Mutations in a helical minibinder modelled against a viral head-tail joining protein

The binder covered a surface of the viral head-tail joining protein made up of an N-terminal helix, neighbouring strands with exposed hydrophobic side chains, and a polar edge of loop and charged residues. All structures and binding effects described here were computed, not measured.

Target sequence: MSIFTDAQRKTTEKIQQYGGALRVVRTSPVDEVTGTGGVDTIVGSGKAIQTEYSTRAIDGDKIKVGDKRLLVEASVVLQEDDKVQFAGKIWTVKRIEELNLDGNTRIFAKVQVRA

Starting binder, 75 residues: MEERRREKKEILRALLRILDRWEEKFAEFLEEDIEDMEDQPDEVRERNRAIYEALKDEIKEIFRGLREKLKEAFE

The two are predicted to dock like this:
């Protein structure tokens, strides 16, 4: 068992202890010929901790007023522009920073979201 | 004999430096967010700081345990 797997497990335990429920939603592509697609599906679930950006970090461009940082457990796989349900709202994923020291083990992620 | 003992000590030192660097990167990942907490209400700041410190403490213990195991293996 590697130290990175241990770190992943321990951070997951803390995020599950302090965090709230998060569900991941993706919209399927629209087939313009058949008119099918464009359907939202739940592609993942887990826990996340919400933190705030400082007023210094909010520049109105990359980070806007109302954006939140989520500490997301490693079991939740996200992509830019995914929608997530968290804290009674639907958010769009704007940026993902993963802690991955060995190139193989995602320990956890910091995720910028916008309502 | 003496040369092999010196080589083992050099390998141990290199491994310990690698662990120090990994632990430092983990800490930096968390520490960069701490500045964001300074202008938040006291209750929010203290809660989020406690969470970040709990994460850091768990990781410190993992690295401490591995350092001890490496030192024992190289005795």
């Amino acid at each position: 068992m590697s130290i990175f797997t241990d770190a992943q497990r321990k951070t997951t335990e803390k995020i599950q202890q302090y965090g709230g429920a998060l569900r991941v939603v993706r919209t399927s592509p629209v087939d313009e010929v058949t008119g099918t697609g464009g359907v939202d599906t739940i592609v993942g679930s887990g826990k996340a901790i919400q933190t705030e950006y400082s007023t210094r970090a909010i520049d109105g461009d990359k980070i806007k007023v109302g954006d939140k940082r989520l500490l997301v457990e490693a079991s939740v796989v996200l992509q830019e522009d995914d929608k997530v349900q968290f804290a009674g709202k639907i958010w769009t994923v704007k940026r993902i920073e993963e802690l991955n020291l060995d190139g193989n083990t995602r320990i956890f992620a910091k995720v910028q979201v916008r309502a | 004999m003496e040369e092999r003992r010196r080589e083992k000590k050099e390998i141990l030192r290199a491994l310990l430096r690698i662990l120090d660097r990994w632990e430092e990167k983990f800490a930096e990942f968390l520490e960069e967010d701490i500045e964001d907490m300074e202008d938040q209400p006291d209750e929010v700041r203290e809660r989020n700081r406690a969470i970040y410190e709990a994460l850091k403490d768990e990781i410190k213990e993992i690295f401490r345990g591995l350092r001890e195991k490496l030192k024992e293996a190289f005795e």

In the starting model, binder helix 1 lay across target Leu99, Leu101 and Phe108 and presented acidic side chains to target Arg69 and Lys110. Helix 2 followed the target's N-terminal helix from Ile3 to Tyr18. A script chose the mutations, all in the binder. Each mutant was made from and compared with the working design, meaning the best so far, and only a superior mutant replaced it.

(1) Arg45Asn and Ala54Glu both altered helix 2, where Arg45 had no stable target contact and Ala54 rested against target Lys14. The mutant was superior by the score and became the working design. Glu54 formed a salt bridge with Lys14, while Asn45 only grazed target Glu52. Elsewhere, binder Met37 reached target Thr51, and hydrogen bonds around target Ser54 and Thr55 were rearranged. The new charge pair plausibly helped, although neither mutation was tested alone.

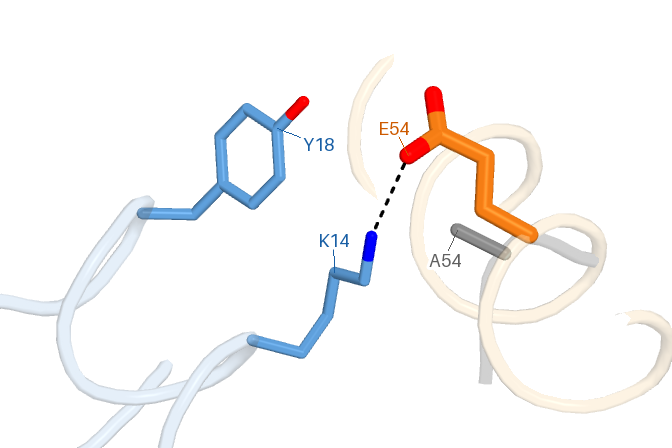
Ala54Glu beside target Lys14 and Tyr18, with the old side chain gray, the new one orange and target residues blue. The close-ups each come from a single predicted structure, whose polar contacts are dashed; only those that persist from model to model count as bonds in the text.

(2) Ile51Tyr and Ile62Val replaced two helix 2 isoleucines, the first touching target Lys14 and Tyr18, the second target Ile3, Asp6 and Lys10. By the score, the pair was far inferior. Tyr51 retained only Tyr18 and Val62 only Asp6, and binder Phe63 and Leu66 both left target Ile3. Looser packing along the target helix probably outweighed new contacts with target Phe4 and Tyr18.

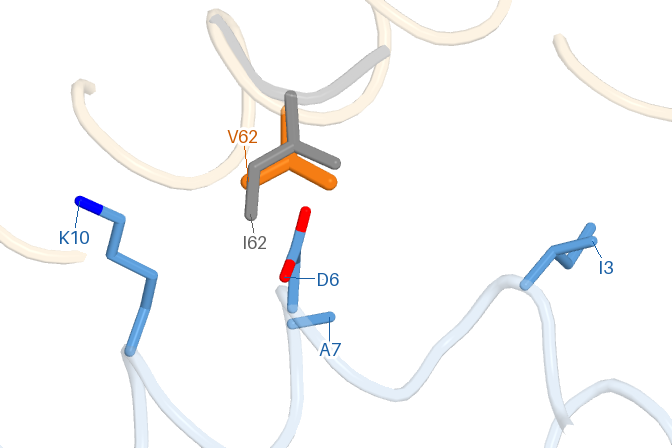
Ile62Val with target Ile3, Asp6, Ala7 and Lys10.

(3) Asp33Tyr was combined with Ile62Trp. Asp33, in helix 1, had formed salt bridges with target Arg69 and Lys110, and Ile62 had contacted target Ile3, Asp6 and Lys10. This mutant proved far inferior by the score. It could not be placed reliably on the target, so lost charge pairing and excess bulk remained only possible explanations.

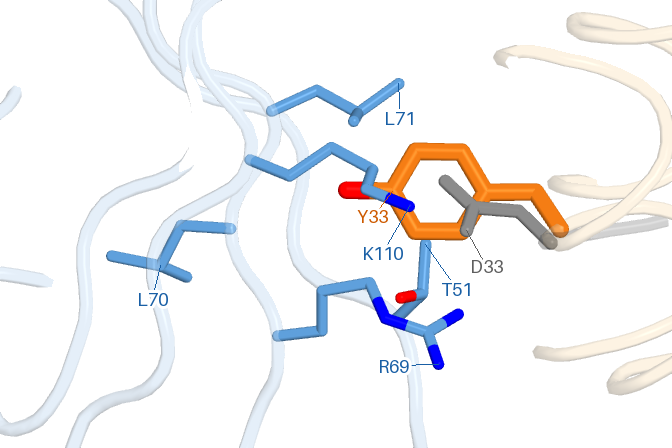
Asp33Tyr with target Thr51, Arg69, Leu71 and Lys110.

(4) Glu32Asp and Glu58His changed one glutamate in each helix. Glu32 had paired with target Lys110 while lying near the like-charged target Glu97, and Glu58 had paired with target Lys14. The result was markedly inferior by the score, and its position on the target was uncertain. Shortening one acid and removing the other might have disrupted both salt bridges, but no contacts were available to confirm this.

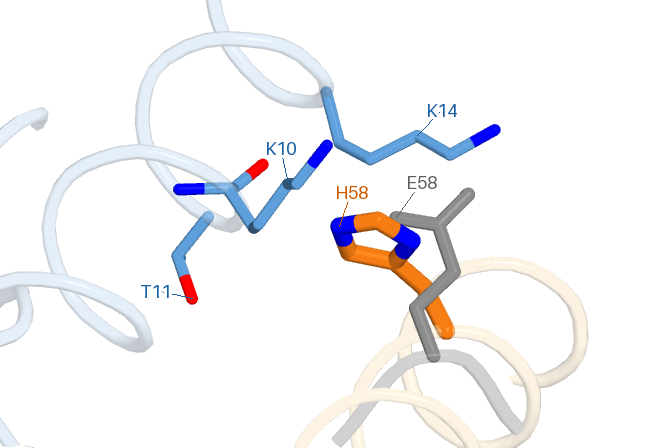
Glu58His near target Lys10, Thr11 and Lys14.

(5) Asp36Glu, in helix 1, accompanied Gln40Ala, in the following loop. Both original residues touched target Ser54; Asp36 also hydrogen-bonded to it and paired with target Arg69, while Gln40 hydrogen-bonded to target Thr55. The score placed this mutant as far inferior. Glu36 kept the salt bridge and reached target Tyr53, and both new residues still touched Ser54, but the hydrogen bonds disappeared. Preserving charge alone therefore seemed insufficient at this polar edge.

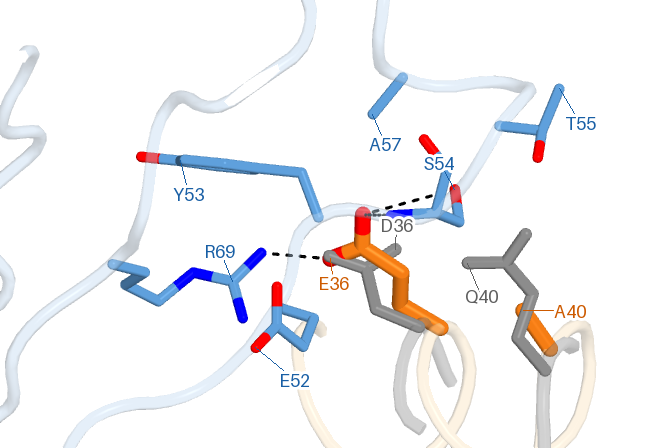
Asp36Glu and Gln40Ala with target Tyr53, Ser54, Thr55 and Arg69.

(6) Asp36Asn substituted a neutral amide for the carboxylate that engaged target Ser54 and Arg69. This single mutation was far inferior by the score. Asn36 still lay against Ser54 but made neither the hydrogen bond nor the salt bridge. Together with mutant 5, this suggested that the site suited both the charge and the short reach of aspartate.

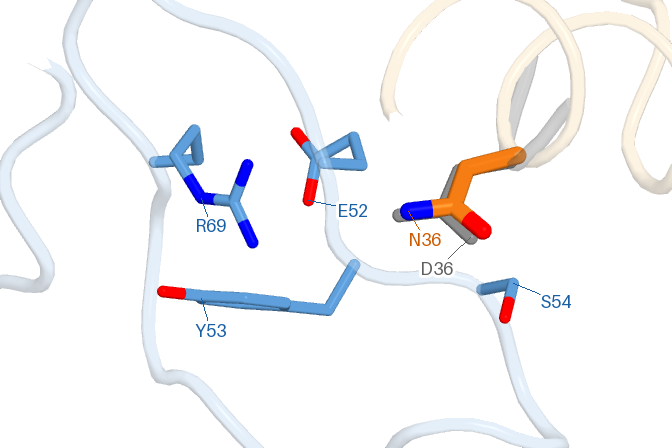
Asp36Asn with target Glu52, Tyr53, Ser54 and Arg69.

(7) Leu30Trp enlarged a helix 1 residue that touched target Phe108. Relative to the working design, it was greatly inferior by the score. Trp30 kept Phe108 and added target Leu71, but binder Phe26 lost its own contact with Phe108, and binder Glu32 lost its salt bridge to target Lys110. The bulky indole apparently gained packing at its neighbours' expense.

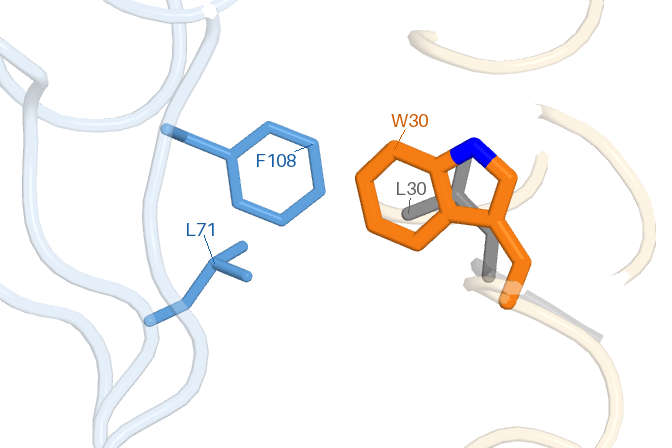
Leu30Trp beside target Leu71 and Phe108.

(8) Phe26Leu removed a helix 1 aromatic ring that sat against target Leu99, Ile107 and Phe108. The mutant was far inferior by the score. Leu26 touched target Leu99 and Leu101 but neither Ile107 nor Phe108, and binder Ile59 lost target Ala7. Leucine, although hydrophobic, was probably too small to span this patch.

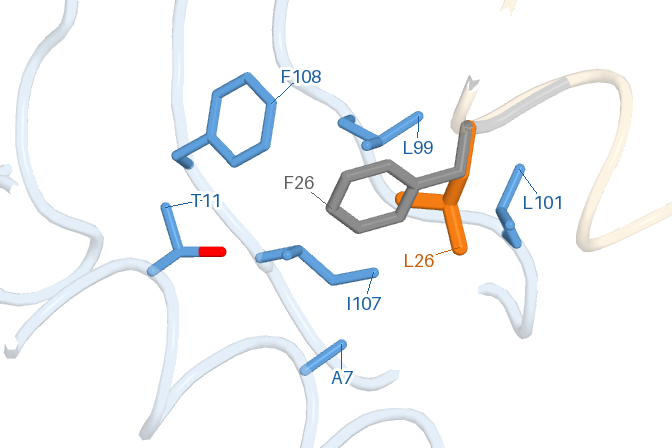
Phe26Leu with target Leu99, Leu101, Ile107 and Phe108.

(9) Phe29Met changed the helix 1 residue that contacted target Glu97, Leu99, Phe108 and Lys110 and made a backbone hydrogen bond to Lys110. Superior by the score, it was carried forward. Met29 preserved all these interactions, while binder Gln40 lost its hydrogen bond to target Thr55. The contacts did not explain the gain, although a flexible side chain may have fitted more easily than a rigid ring.

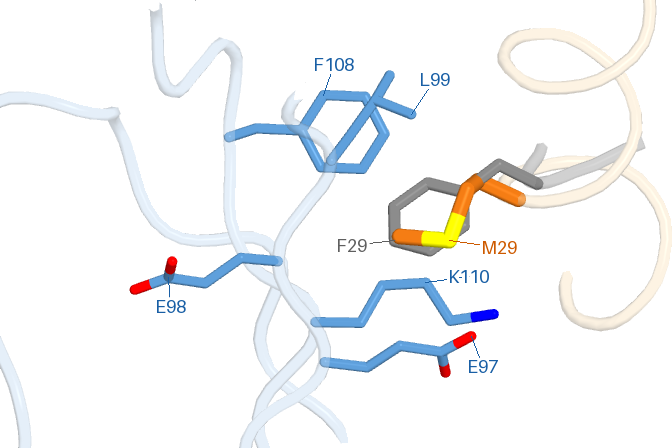
Phe29Met with target Glu97, Leu99, Phe108 and Lys110.

(10) Ile51Tyr was next made alone, at the position contacting target Lys14 and Tyr18. By the score it was far inferior. Tyr51 kept only Tyr18, to which binder Glu54 gained a hydrogen bond, and binder Ile62 and Phe63 both lost target Ile3. The larger ring may have shifted helix 2. This mutation could thus have accounted for the outcome of mutant 2, leaving the effect of Ile62Val unresolved.

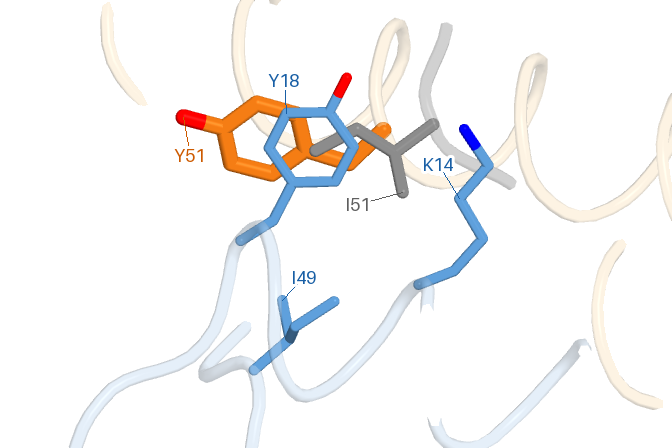
Ile51Tyr near target Lys14, Tyr18 and Ile49.

(11) Asn48His and Ile51Leu lay a turn apart in helix 2. Asn48 had hydrogen-bonded to the backbone of target Gln50 and touched target Thr51, while Ile51 had met target Lys14 and Tyr18. The combination was markedly inferior by the score. Both replacements kept their packing partners, but the Gln50 hydrogen bond vanished, and binder Ile62 and Phe63 again left target Ile3. These losses probably outweighed added contacts with target Thr55 and Glu98, though either mutation could have been responsible.

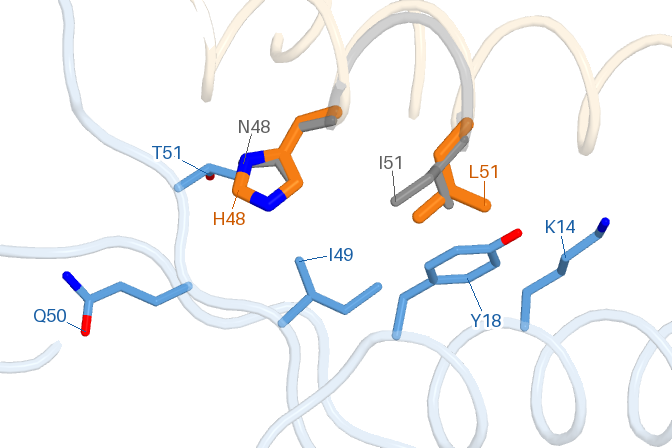
Asn48His and Ile51Leu with target Lys14, Tyr18, Gln50 and Thr51.

(12) Leu30Phe was paired with Ile51Thr; the leucine had touched target Phe108, and the isoleucine target Lys14 and Tyr18. This gave a design far inferior by the score. Phe30 added target Leu71, whereas Thr51 lost Lys14. Binder Phe26 lost target Ile107, and binder Glu32 no longer approached target Glu97 or paired with target Lys110. The resemblance to mutant 7 suggested crowding by an aromatic residue at position 30, but the polar threonine may also have contributed.

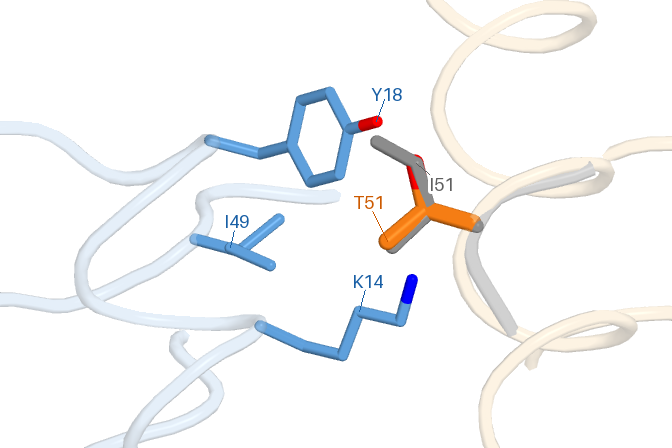
Ile51Thr with target Lys14, Tyr18 and Ile49.

(13) Asp36Tyr and Glu54Asp altered the salt-bridge partners of target Arg69 and Lys14, respectively. Asp36 had also touched target Tyr53 and Ser54, hydrogen-bonding to the latter. The mutant emerged far inferior by the score. Asp54 maintained its salt bridge, whereas Tyr36 merely rested against Ser54. Position 36 was therefore the likelier cause, in keeping with mutant 6.

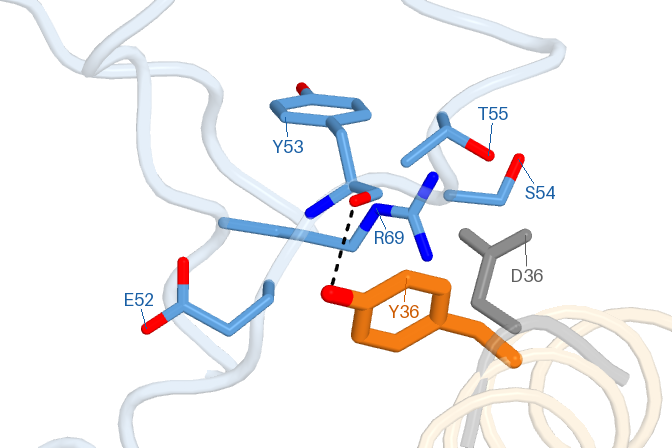
Asp36Tyr with target Tyr53, Ser54, Thr55 and Arg69.

(14) Phe26Gly removed the ring contacting target Leu99, Ile107 and Phe108, and Glu54Tyr replaced an acid paired with target Lys14. Together they were greatly inferior by the score. Gly26 scarcely reached Leu99, Tyr54 lay against Lys14 without a charge pair, and binder Trp22 and Lys25 lost target Ile3 and Leu101, respectively. Gains elsewhere, including a salt bridge from binder Glu58 to target Lys10, apparently could not offset these losses.

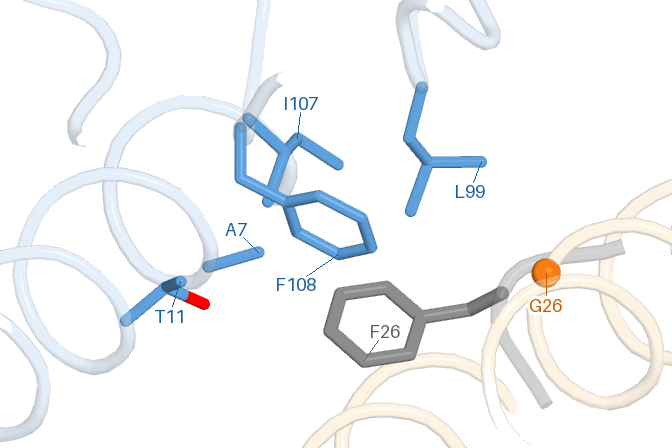
Phe26Gly with target Leu99, Ile107 and Phe108.

(15) Lys25Gln and Ile62Leu changed a helix 1 residue touching target Leu101 and a helix 2 residue then touching target Ile3 and Asp6. This mutant was superior by the score, and both mutations entered the working design. Gln25 kept Leu101, while Leu62 retained both partners and added target Ala7. Binder Ile59 gained target Lys10, although binder Trp22 lost Ile3. Leucine's different branching may have seated helix 2 more closely, but its effect was not separated from that of Gln25.

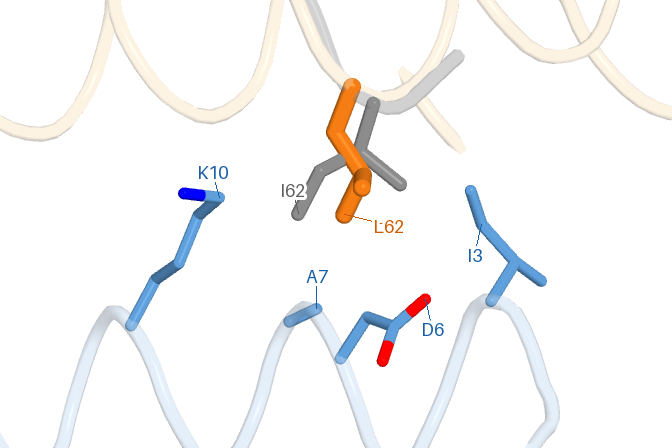
Ile62Leu with target Ile3, Asp6, Ala7 and Lys10.

(16) Asp39Gly removed a side chain at the end of helix 1 that formed a salt bridge with target Arg56. The mutant was essentially equivalent by the score and was not retained. Gly39 made no lasting target contact, and binder Gln40 lost its hydrogen bond to the backbone of target Thr55. These peripheral interactions seemed to contribute little, as is common for polar contacts exposed to water.

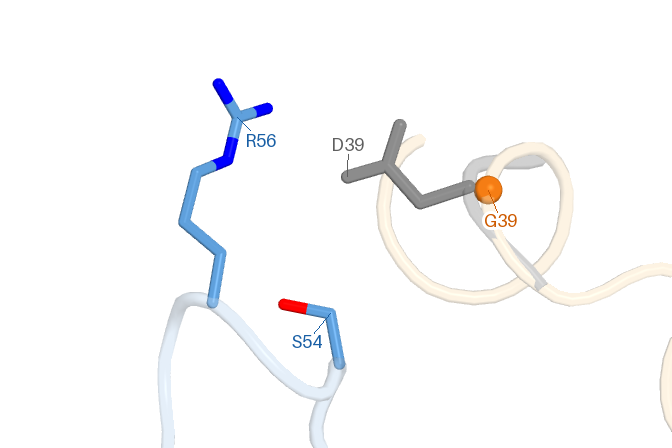
Asp39Gly beside target Ser54 and Arg56.

(17) Phe26Val put a small branched side chain in place of the ring covering target Leu99, Ile107 and Phe108. It was inferior by the score. Val26 reached only Leu99. Binder Leu30 picked up Phe108, but binder Ile59 lost target Ala7 and Lys10, and binder Gln40 lost its hydrogen bond to target Thr55. As with leucine and glycine, incomplete coverage of the hydrophobic patch was the likely cause.

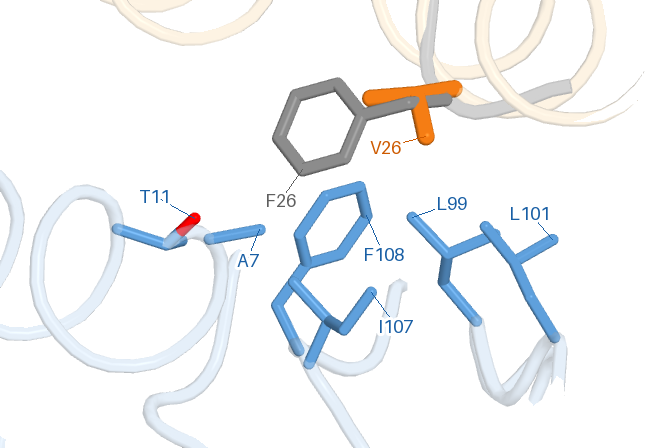
Phe26Val with target Ala7, Leu99, Ile107 and Phe108.

(18) Met29Gly was combined with Tyr52Arg. Met29 had contacted target Glu97, Leu99, Phe108 and Lys110, and Tyr52, in helix 2, had lain against target Thr51 and Leu71. By the score this mutant was far inferior, and no dependable model of its complex was obtained. Glycine may have removed packing and loosened helix 1, or arginine may have been poorly suited to the surface around Leu71; neither idea could be checked against contacts.

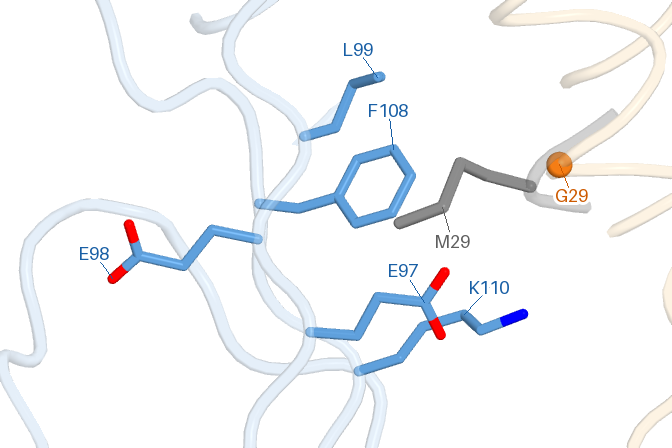
Met29Gly, laid onto the earlier design's pose, with target Glu97, Leu99, Phe108 and Lys110.

The best design overall was mutant 15, which carried Lys25Gln, Phe29Met, Arg45Asn, Ala54Glu and Ile62Leu. It was far superior to the starting design by the score, and its interface was predicted with confidence.

Final binder sequence: MEERRREKKEILRALLRILDRWEEQFAEMLEEDIEDMEDQPDEVNERNRAIYEELKDEIKELFRGLREKLKEAFE

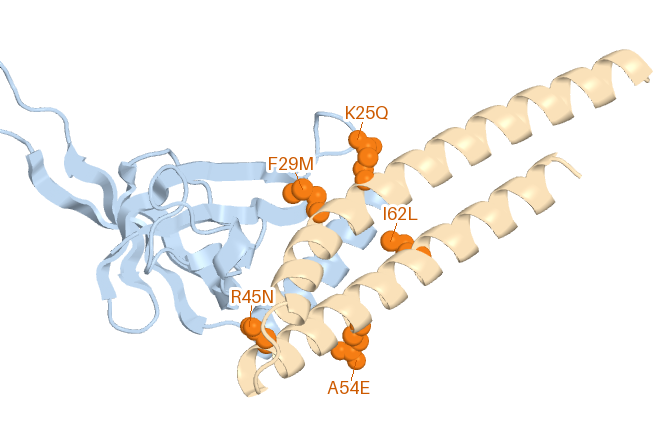
The final complex, with the target pale blue, the binder pale orange and side chains that differ from the start as orange spheres.

The predictions favored a hydrophobic centre bordered by well-placed polar groups. On binder helix 1, this meant phenylalanine at position 26 to span target Leu99, Ile107 and Phe108, methionine over phenylalanine at 29, and the moderate bulk of leucine at 30. Position 36 was best served by aspartate, which engaged both target Ser54 and Arg69. Acids at 32 and 33 complemented target Lys110, the latter also Arg69, although each was changed only alongside another mutation. The salt bridge at position 39 appeared dispensable.

On helix 2, the predictions favored isoleucine at 51, against target Tyr18. With less certainty, because the evidence came from double mutants, they favored asparagine at 48 for the backbone of target Gln50, tyrosine at 52 over target Leu71, glutamates at 54 and 58 around target Lys14, and leucine at 62 beside target Ile3 and Ala7. The changes to avoid were smaller side chains at 26, aromatic bulk at 30 or 51, replacement of the aspartate at 36, and mutations that drew helix 2 away from target Ile3.